Shaping a nanobody against a Sphingomonas DUF6894 protein

The surface this nanobody covers runs along a helix, through the following loop and onto a stretch near the target's C-terminus, mixing hydrophobic side chains with arginines and aspartates. The target is a DUF6894 domain-containing protein from Sphingomonas. All structures and outcomes here are computed, not measured, with each change judged by how a prediction model rates the interface.

Target sequence: MPRFFFHVFNGNGETHDDEGVELGSLEEARAQAVTGIRSILRDEVAHGRLDLGGVLKVADENQHVLFEVRFDEVIDIRSGPSA

Starting nanobody: QVQLVETGGGLVQAGGSLRLSCAASGRTSGIVVMAWFRQAPGTEREFVALIFLNGAPEYADSVKGRFVISRDNDKNMAYLQMNSLKSEDTAIYYCGAWQLPSRFSEEDHRATLYWGQGTQVTVSS

Predicted complex (target, then binder):
Amino acid sequence: MPRFFFHVFNGNGETHDDEGVELGSLEEARAQAVTGIRSILRDEVAHGRLDLGGVLKVADENQHVLFEVRFDEVIDIRSGPSA
Amino acid sequence: QVQLVETGGGLVQAGGSLRLSCAASGRTSGIVVMAWFRQAPGTEREFVALIFLNGAPEYADSVKGRFVISRDNDKNMAYLQMNSLKSEDTAIYYCGAWQLPSRFSEEDHRATLYWGQGTQVTVSS
């Protein structure tokens, strides 16, 4: 199974994932990224903060970035046609 | 300016249930997270549960499986259903809301936090 690495870039700096996780697909990697971001945001809220300017970059074993997930994408702040 | 008002607190026996409500008023556009915190005497305010604008919840480990957070975006309400209450759940419960800046951007991406006045929950053993 491919191994994916989940690197976080936010107002606190960079947190690199040196271990990675074996997942069966890019879809599973994206779901893992969303779960990770929600956990980060929950921890920020627990300390009275919420900063949606961060990004999580998903990389392969060669450290090529496959895709990114922005923190604001995890919250439905841009959805809806009424804008 | 966002105002938050909590209701639904009270005295309940261990094993019982309560439902807290939080009503947001004022300039409520851009509230992307609503949350419940609690504070017992002699302790720091601690996180209980949050709910994102899209309805996804997160919980503190101590309440997972017993408490359920929900929201009604049309009414600007958040709710906390508290089941299987224990004496350690005794606290003042505060509603919090995080509102994005009106011009959310790469330069302005931190939310402003507003608190309610709190409602007392007392669980007798």

Numbering is sequential along each chain, without an antibody scheme. Changes are always in the binder, and each round builds on the best design so far.

Q: What does Val32→Tyr/Phe52→Gly do to the starting design?

A: It scores far below the start, with no reliable pose. Val32 in CDR1 lay against target Ile75 and Ile77, and Phe52 in CDR2 against target Arg38, Leu41 and Ile75. Glycine may leave a hollow in this hydrophobic patch, or tyrosine may crowd it.

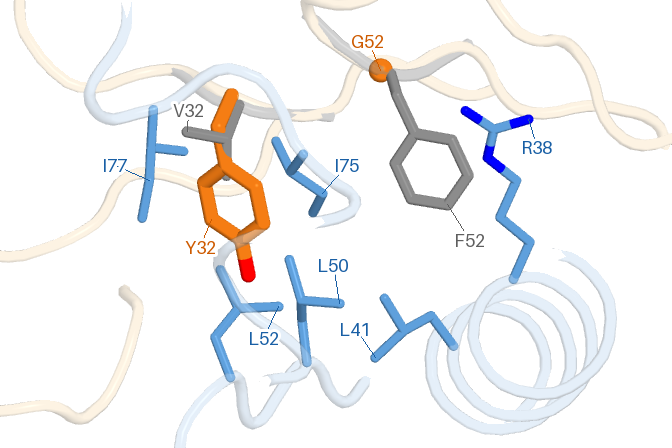
Val32→Tyr/Phe52→Gly laid onto the earlier pose near target Arg38, Leu41, Ile75 and Ile77, with old side chains gray, new ones orange and target residues blue. These views use one predicted model apiece and draw its polar contacts as dashes; only those that persist from model to model count as bonds in the text.

Q: How does Ala111→Leu/Leu113→Gln fare in CDR3?

A: The modelled interaction gets much weaker. Leu111 touches target Leu50 and Leu52 but lacks alanine's backbone hydrogen bond to that Leu50, and Gln113 only grazes target Gly48. Binder Trp98, Leu100 and Phe104 also lose contacts, suggesting that the loop is displaced.

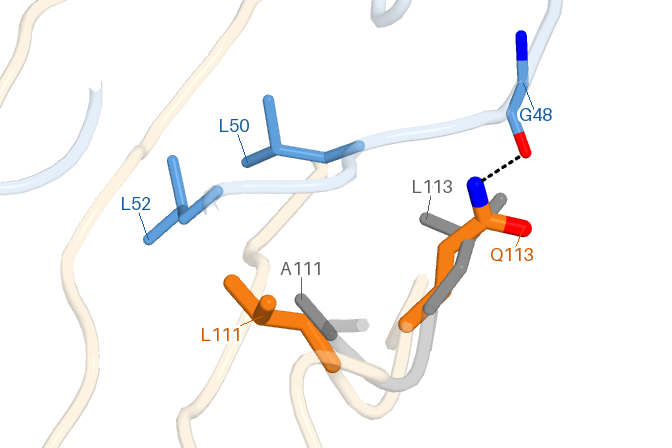
Ala111→Leu/Leu113→Gln beside target Gly48, Leu50 and Leu52.

Q: What about Val32→Glu/Phe104→Trp?

A: This scores far below the start. Glu32 trades target Ile77 for Leu50, putting a charge among hydrocarbons, while Trp104 in CDR3 keeps target Asp72 but trades Leu52 for Gly80. Binder Asn54 also loses its hydrogen bond to the backbone of target Val74.

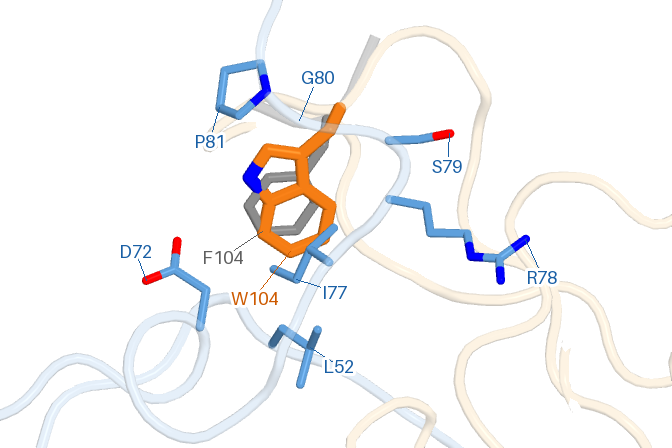
Phe104→Trp near target Leu52, Asp72 and Gly80.

Q: What follows from Leu50→Asn/Asn54→Lys in CDR2?

A: The modelled interaction weakens sharply, and the binder cannot be placed with confidence. Its Leu50 covered target Arg42 and Val45, a job for which polar asparagine seems ill suited. Lysine also replaces the amide beside target Val74 and Asp76.

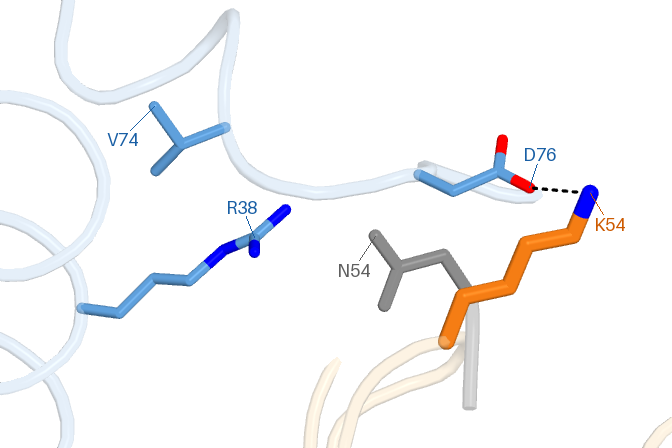
Asn54→Lys near target Arg38, Val74 and Asp76.

Q: Where does Tyr59→Asp/Ala111→Ile land?

A: It lands far below the start, its placement uncertain. Tyr59 in CDR2 bonded to target Arg42 through its backbone, which aspartate also has. Branched isoleucine may hinder the close backbone pairing of Ala111 with target Leu50.

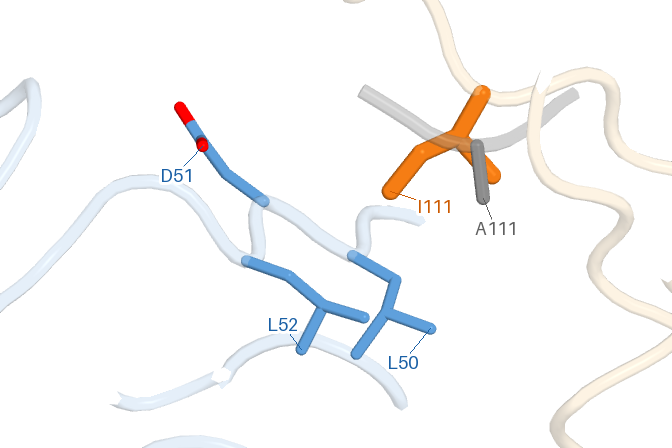
Ala111→Ile laid onto the earlier pose by target Leu50, Asp51 and Leu52.

Q: And Leu53→Met/Asn54→Val?

A: The modelled interaction is much weaker, without a dependable pose. Leu53 in CDR2 only brushed target Ile75, Asp76 and Ile77, so it had little to lose. Valine cannot make a side-chain hydrogen bond to target Val74, and its branching may strain the loop.

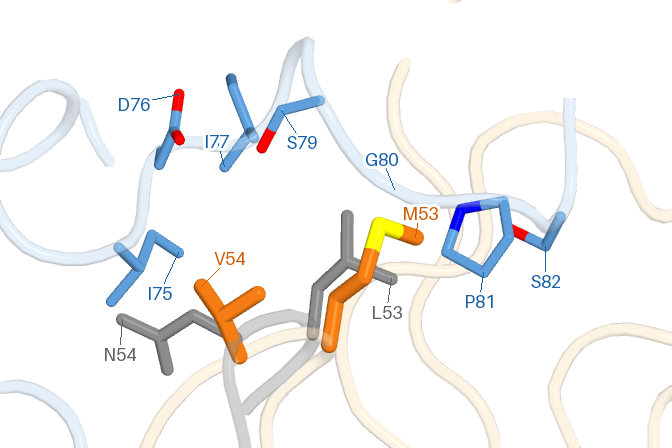
Leu53→Met/Asn54→Val near target Ile75, Asp76 and Ile77.

Q: What comes of Leu53→Arg/Trp98→Phe?

A: It scores above the start and becomes the best design so far. Arg53 turns a glancing contact into a salt bridge with target Asp76. Phe98 in CDR3 keeps tryptophan's contacts with target Val45, Gly48 and Leu50 and adds Arg49. Either the charge pairing or the smaller ring could explain the gain.

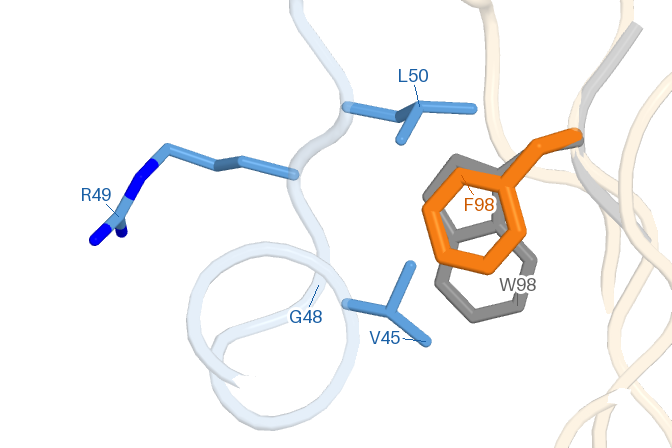
Trp98→Phe against target Val45, Gly48, Arg49 and Leu50.

Q: With Arg53 and Phe98 carried forward, what does Asn54→Gln/Phe98→Leu do?

A: The modelled interaction gets far weaker, and no convincing pose emerges. Asn54 was hydrogen-bonded to the backbones of target Val74 and Ile75, where glutamine may be too long. Leucine may cover target Val45 and the adjoining loop less well than a flat ring.

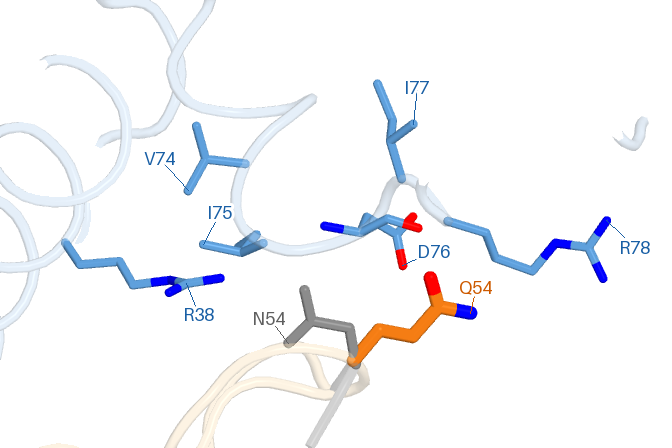
Asn54→Gln laid onto the earlier pose near target Val74, Ile75 and Asp76.

Q: How does Phe52→Tyr/Arg110→Pro compare?

A: It scores far below the best design so far, with no trustworthy placement. Tyrosine brings a hydroxyl toward target Leu41 and Ile75. Proline removes Arg110's salt bridge to target Asp51 and constrains the CDR3 backbone. Either could be costly.

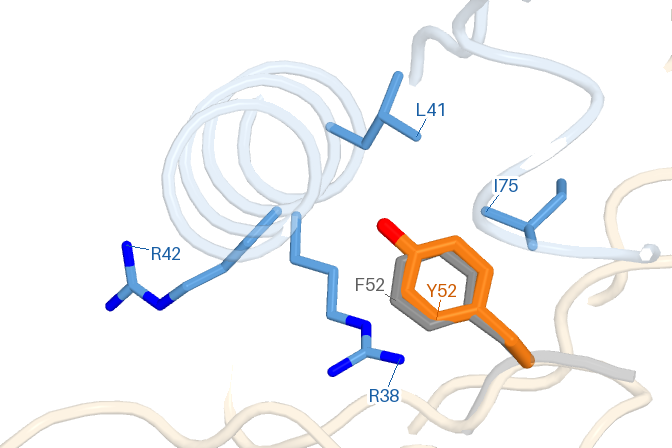
Phe52→Tyr laid onto the earlier pose among target Arg38, Leu41, Arg42 and Ile75.

Q: What happens with Phe104→Ile/Ala111→Asp?

A: The modelled interaction weakens greatly, leaving the pose in doubt. Isoleucine replaces a ring that rested on target Leu52 and Asp72. Aspartate would put a negative charge against target Leu50 and near Asp51, probably an unfavorable setting.

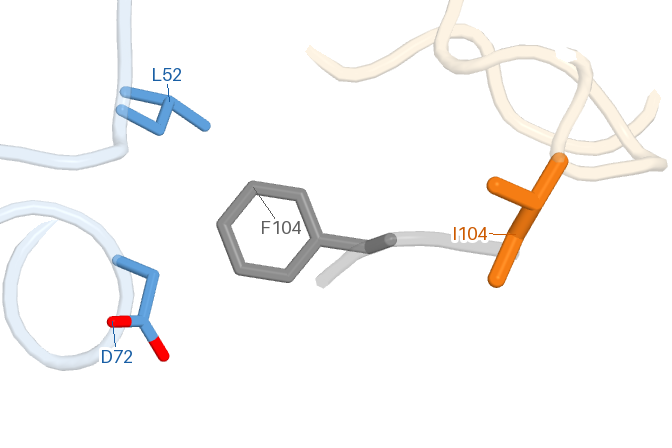
Phe104→Ile laid onto the earlier pose near target Leu52 and Asp72.

Q: What is the result of Arg53→Leu/His109→Tyr?

A: It scores far below the best design so far and has no reliable pose. The salt bridge to target Asp76 is given up, though the start held a pose without it. That casts suspicion on replacing His109 in CDR3, which hydrogen-bonded to target Asp51, paired backbones with Leu52 and touched Gly53.

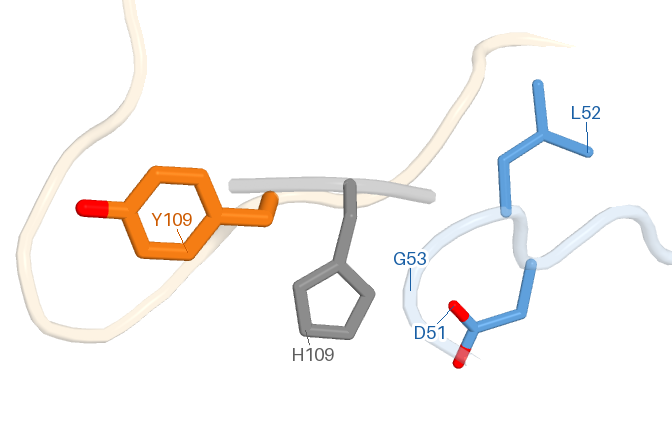
His109→Tyr laid onto the earlier pose by target Asp51, Leu52 and Gly53.

Q: How does Ala56→Ile/Phe104→Ile turn out?

A: It scores about level with the best design so far and is not kept. Ile56 in CDR2 rests on target Arg38 as alanine did, while Ile104 loses target Leu52 and only skims Asp72. The ring at 104 therefore looks dispensable, pointing to Asp111 as the likelier trouble in the earlier pairing.

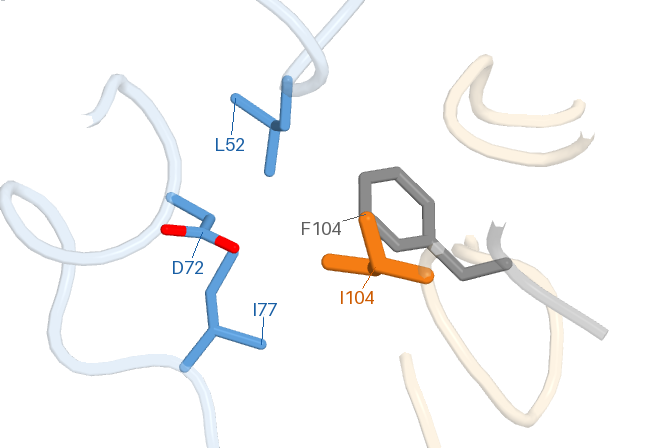
Phe104→Ile near target Leu52, Asp72 and Ile77.

Q: What about Glu58→Thr/His109→Tyr?

A: The modelled interaction is far weaker, with no settled placement. Threonine removes a negative charge in CDR2 that lay against target Arg42. Tyr109 has now fared badly with different partners, so it may fit poorly beside target Asp51 and Gly53.

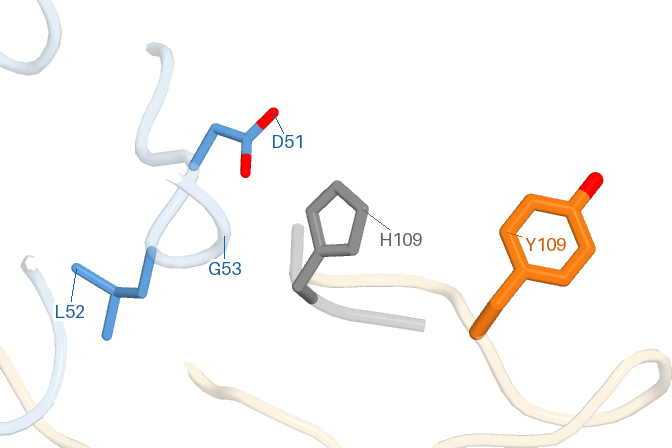
His109→Tyr overlaid on the earlier pose at target Asp51, Leu52 and Gly53.

Q: What does Asn54→Gly/Leu100→Gly do?

A: The modelled interaction gets stronger, making this the best design so far. Gly54 gives up the bond to target Val74 but keeps the backbone bond to Ile75, and binder Arg53 gains its own backbone bond to that residue. Gly100 in CDR3 lets go of target Leu52, and binder Tyr59 loses its bond to target Arg42. Glycine may let CDR2 settle closer to the target's backbone, though neither change is tested alone.

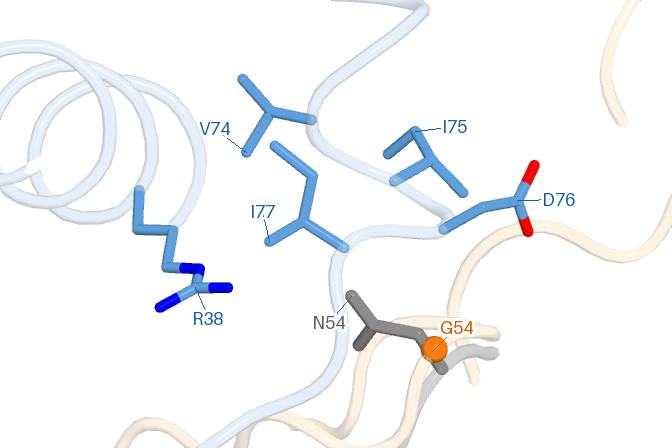
Asn54→Gly near target Val74, Ile75 and Asp76.

Q: With both glycines added, how does Leu50→Trp/His109→Met fare?

A: It scores far below the best design so far, and the pose is unreliable. Tryptophan may be too bulky over target Arg42 and Val45, and methionine cannot reproduce histidine's hydrogen bond to target Asp51.

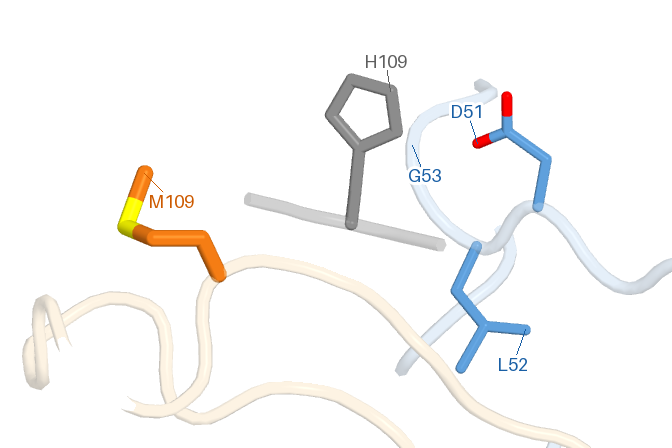
His109→Met laid onto the earlier pose by target Asp51, Leu52 and Gly53.

Q: What follows from Val33→Thr/Gly55→Phe?

A: The modelled interaction gets much weaker, with no clear placement. Threonine makes a CDR1 contact with target Leu50 more polar. Gly55 bonded through its backbone to target Ser79, and a large ring may disturb that part of CDR2.

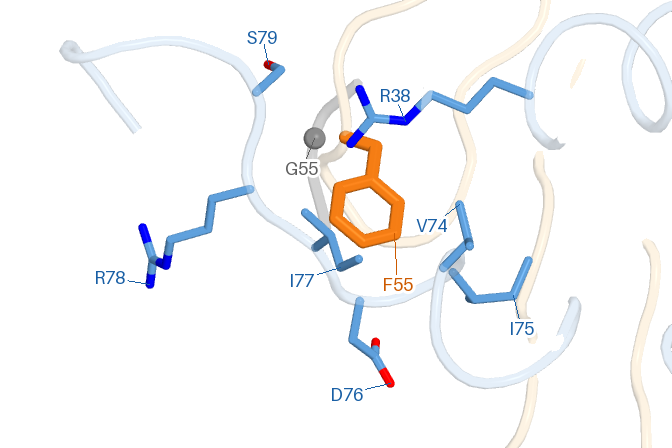
Gly55→Phe laid onto the earlier pose near target Asp76, Arg78 and Ser79.

Q: And Phe52→Asn/Leu113→Glu?

A: This scores far below the best design so far, without a credible pose. Polar groups replace both the ring against target Arg38, Leu41 and Ile75 and the leucine against target Gly48, presumably sacrificing hydrophobic packing.

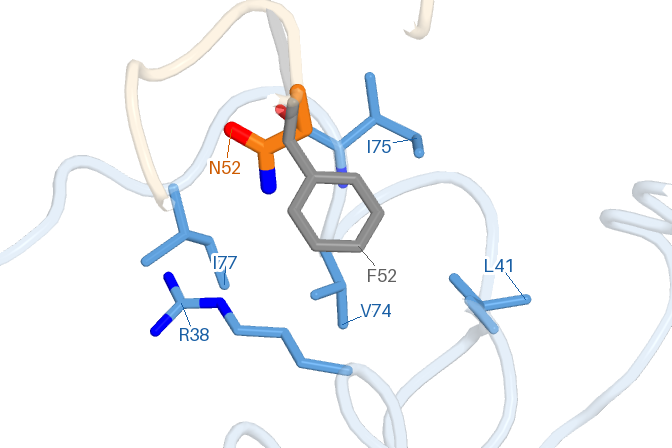
Phe52→Asn laid onto the earlier pose near target Arg38, Leu41 and Ile75.

The best design overall carries Leu53→Arg/Asn54→Gly/Trp98→Phe/Leu100→Gly. It scores far above the start, with a confidently predicted interface.

Final nanobody: QVQLVETGGGLVQAGGSLRLSCAASGRTSGIVVMAWFRQAPGTEREFVALIFRGGAPEYADSVKGRFVISRDNDKNMAYLQMNSLKSEDTAIYYCGAFQGPSRFSEEDHRATLYWGQGTQVTVSS

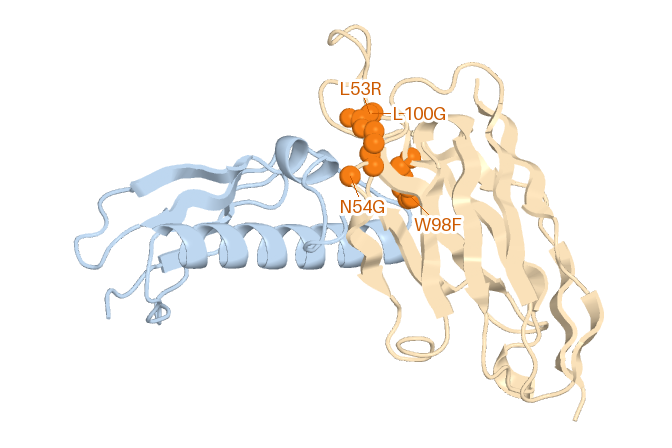
The whole final complex, with the target pale blue, the binder pale orange and side chains that differ from the start as orange spheres.

What this target wants must be inferred from paired changes. Over its helix, the predictions favor hydrophobic cover: binder Phe37, Phe47, Leu50 and Phe98 around target Val45, and binder Phe52 against target Leu41 and Ile75, with Glu58 beside target Arg42. Binder Val32, Val33 and Leu113 add nonpolar contacts with target Ile75, Leu50 and Gly48, respectively.

They also favor close backbone pairing flanked by complementary charge. In CDR2, Arg53 meets target Asp76, while glycines at 54 and 55 bond to target Ile75 and Ser79. In CDR3, His109 and Arg110 engage target Asp51, and small Ala111 pairs with target Leu50. Large side chains at binder positions 100 and 104 appear optional. The predictions argue against added bulk at 54, 55 or 111, polar replacements for the hydrophobic core of the interface, and giving up Phe52 or His109.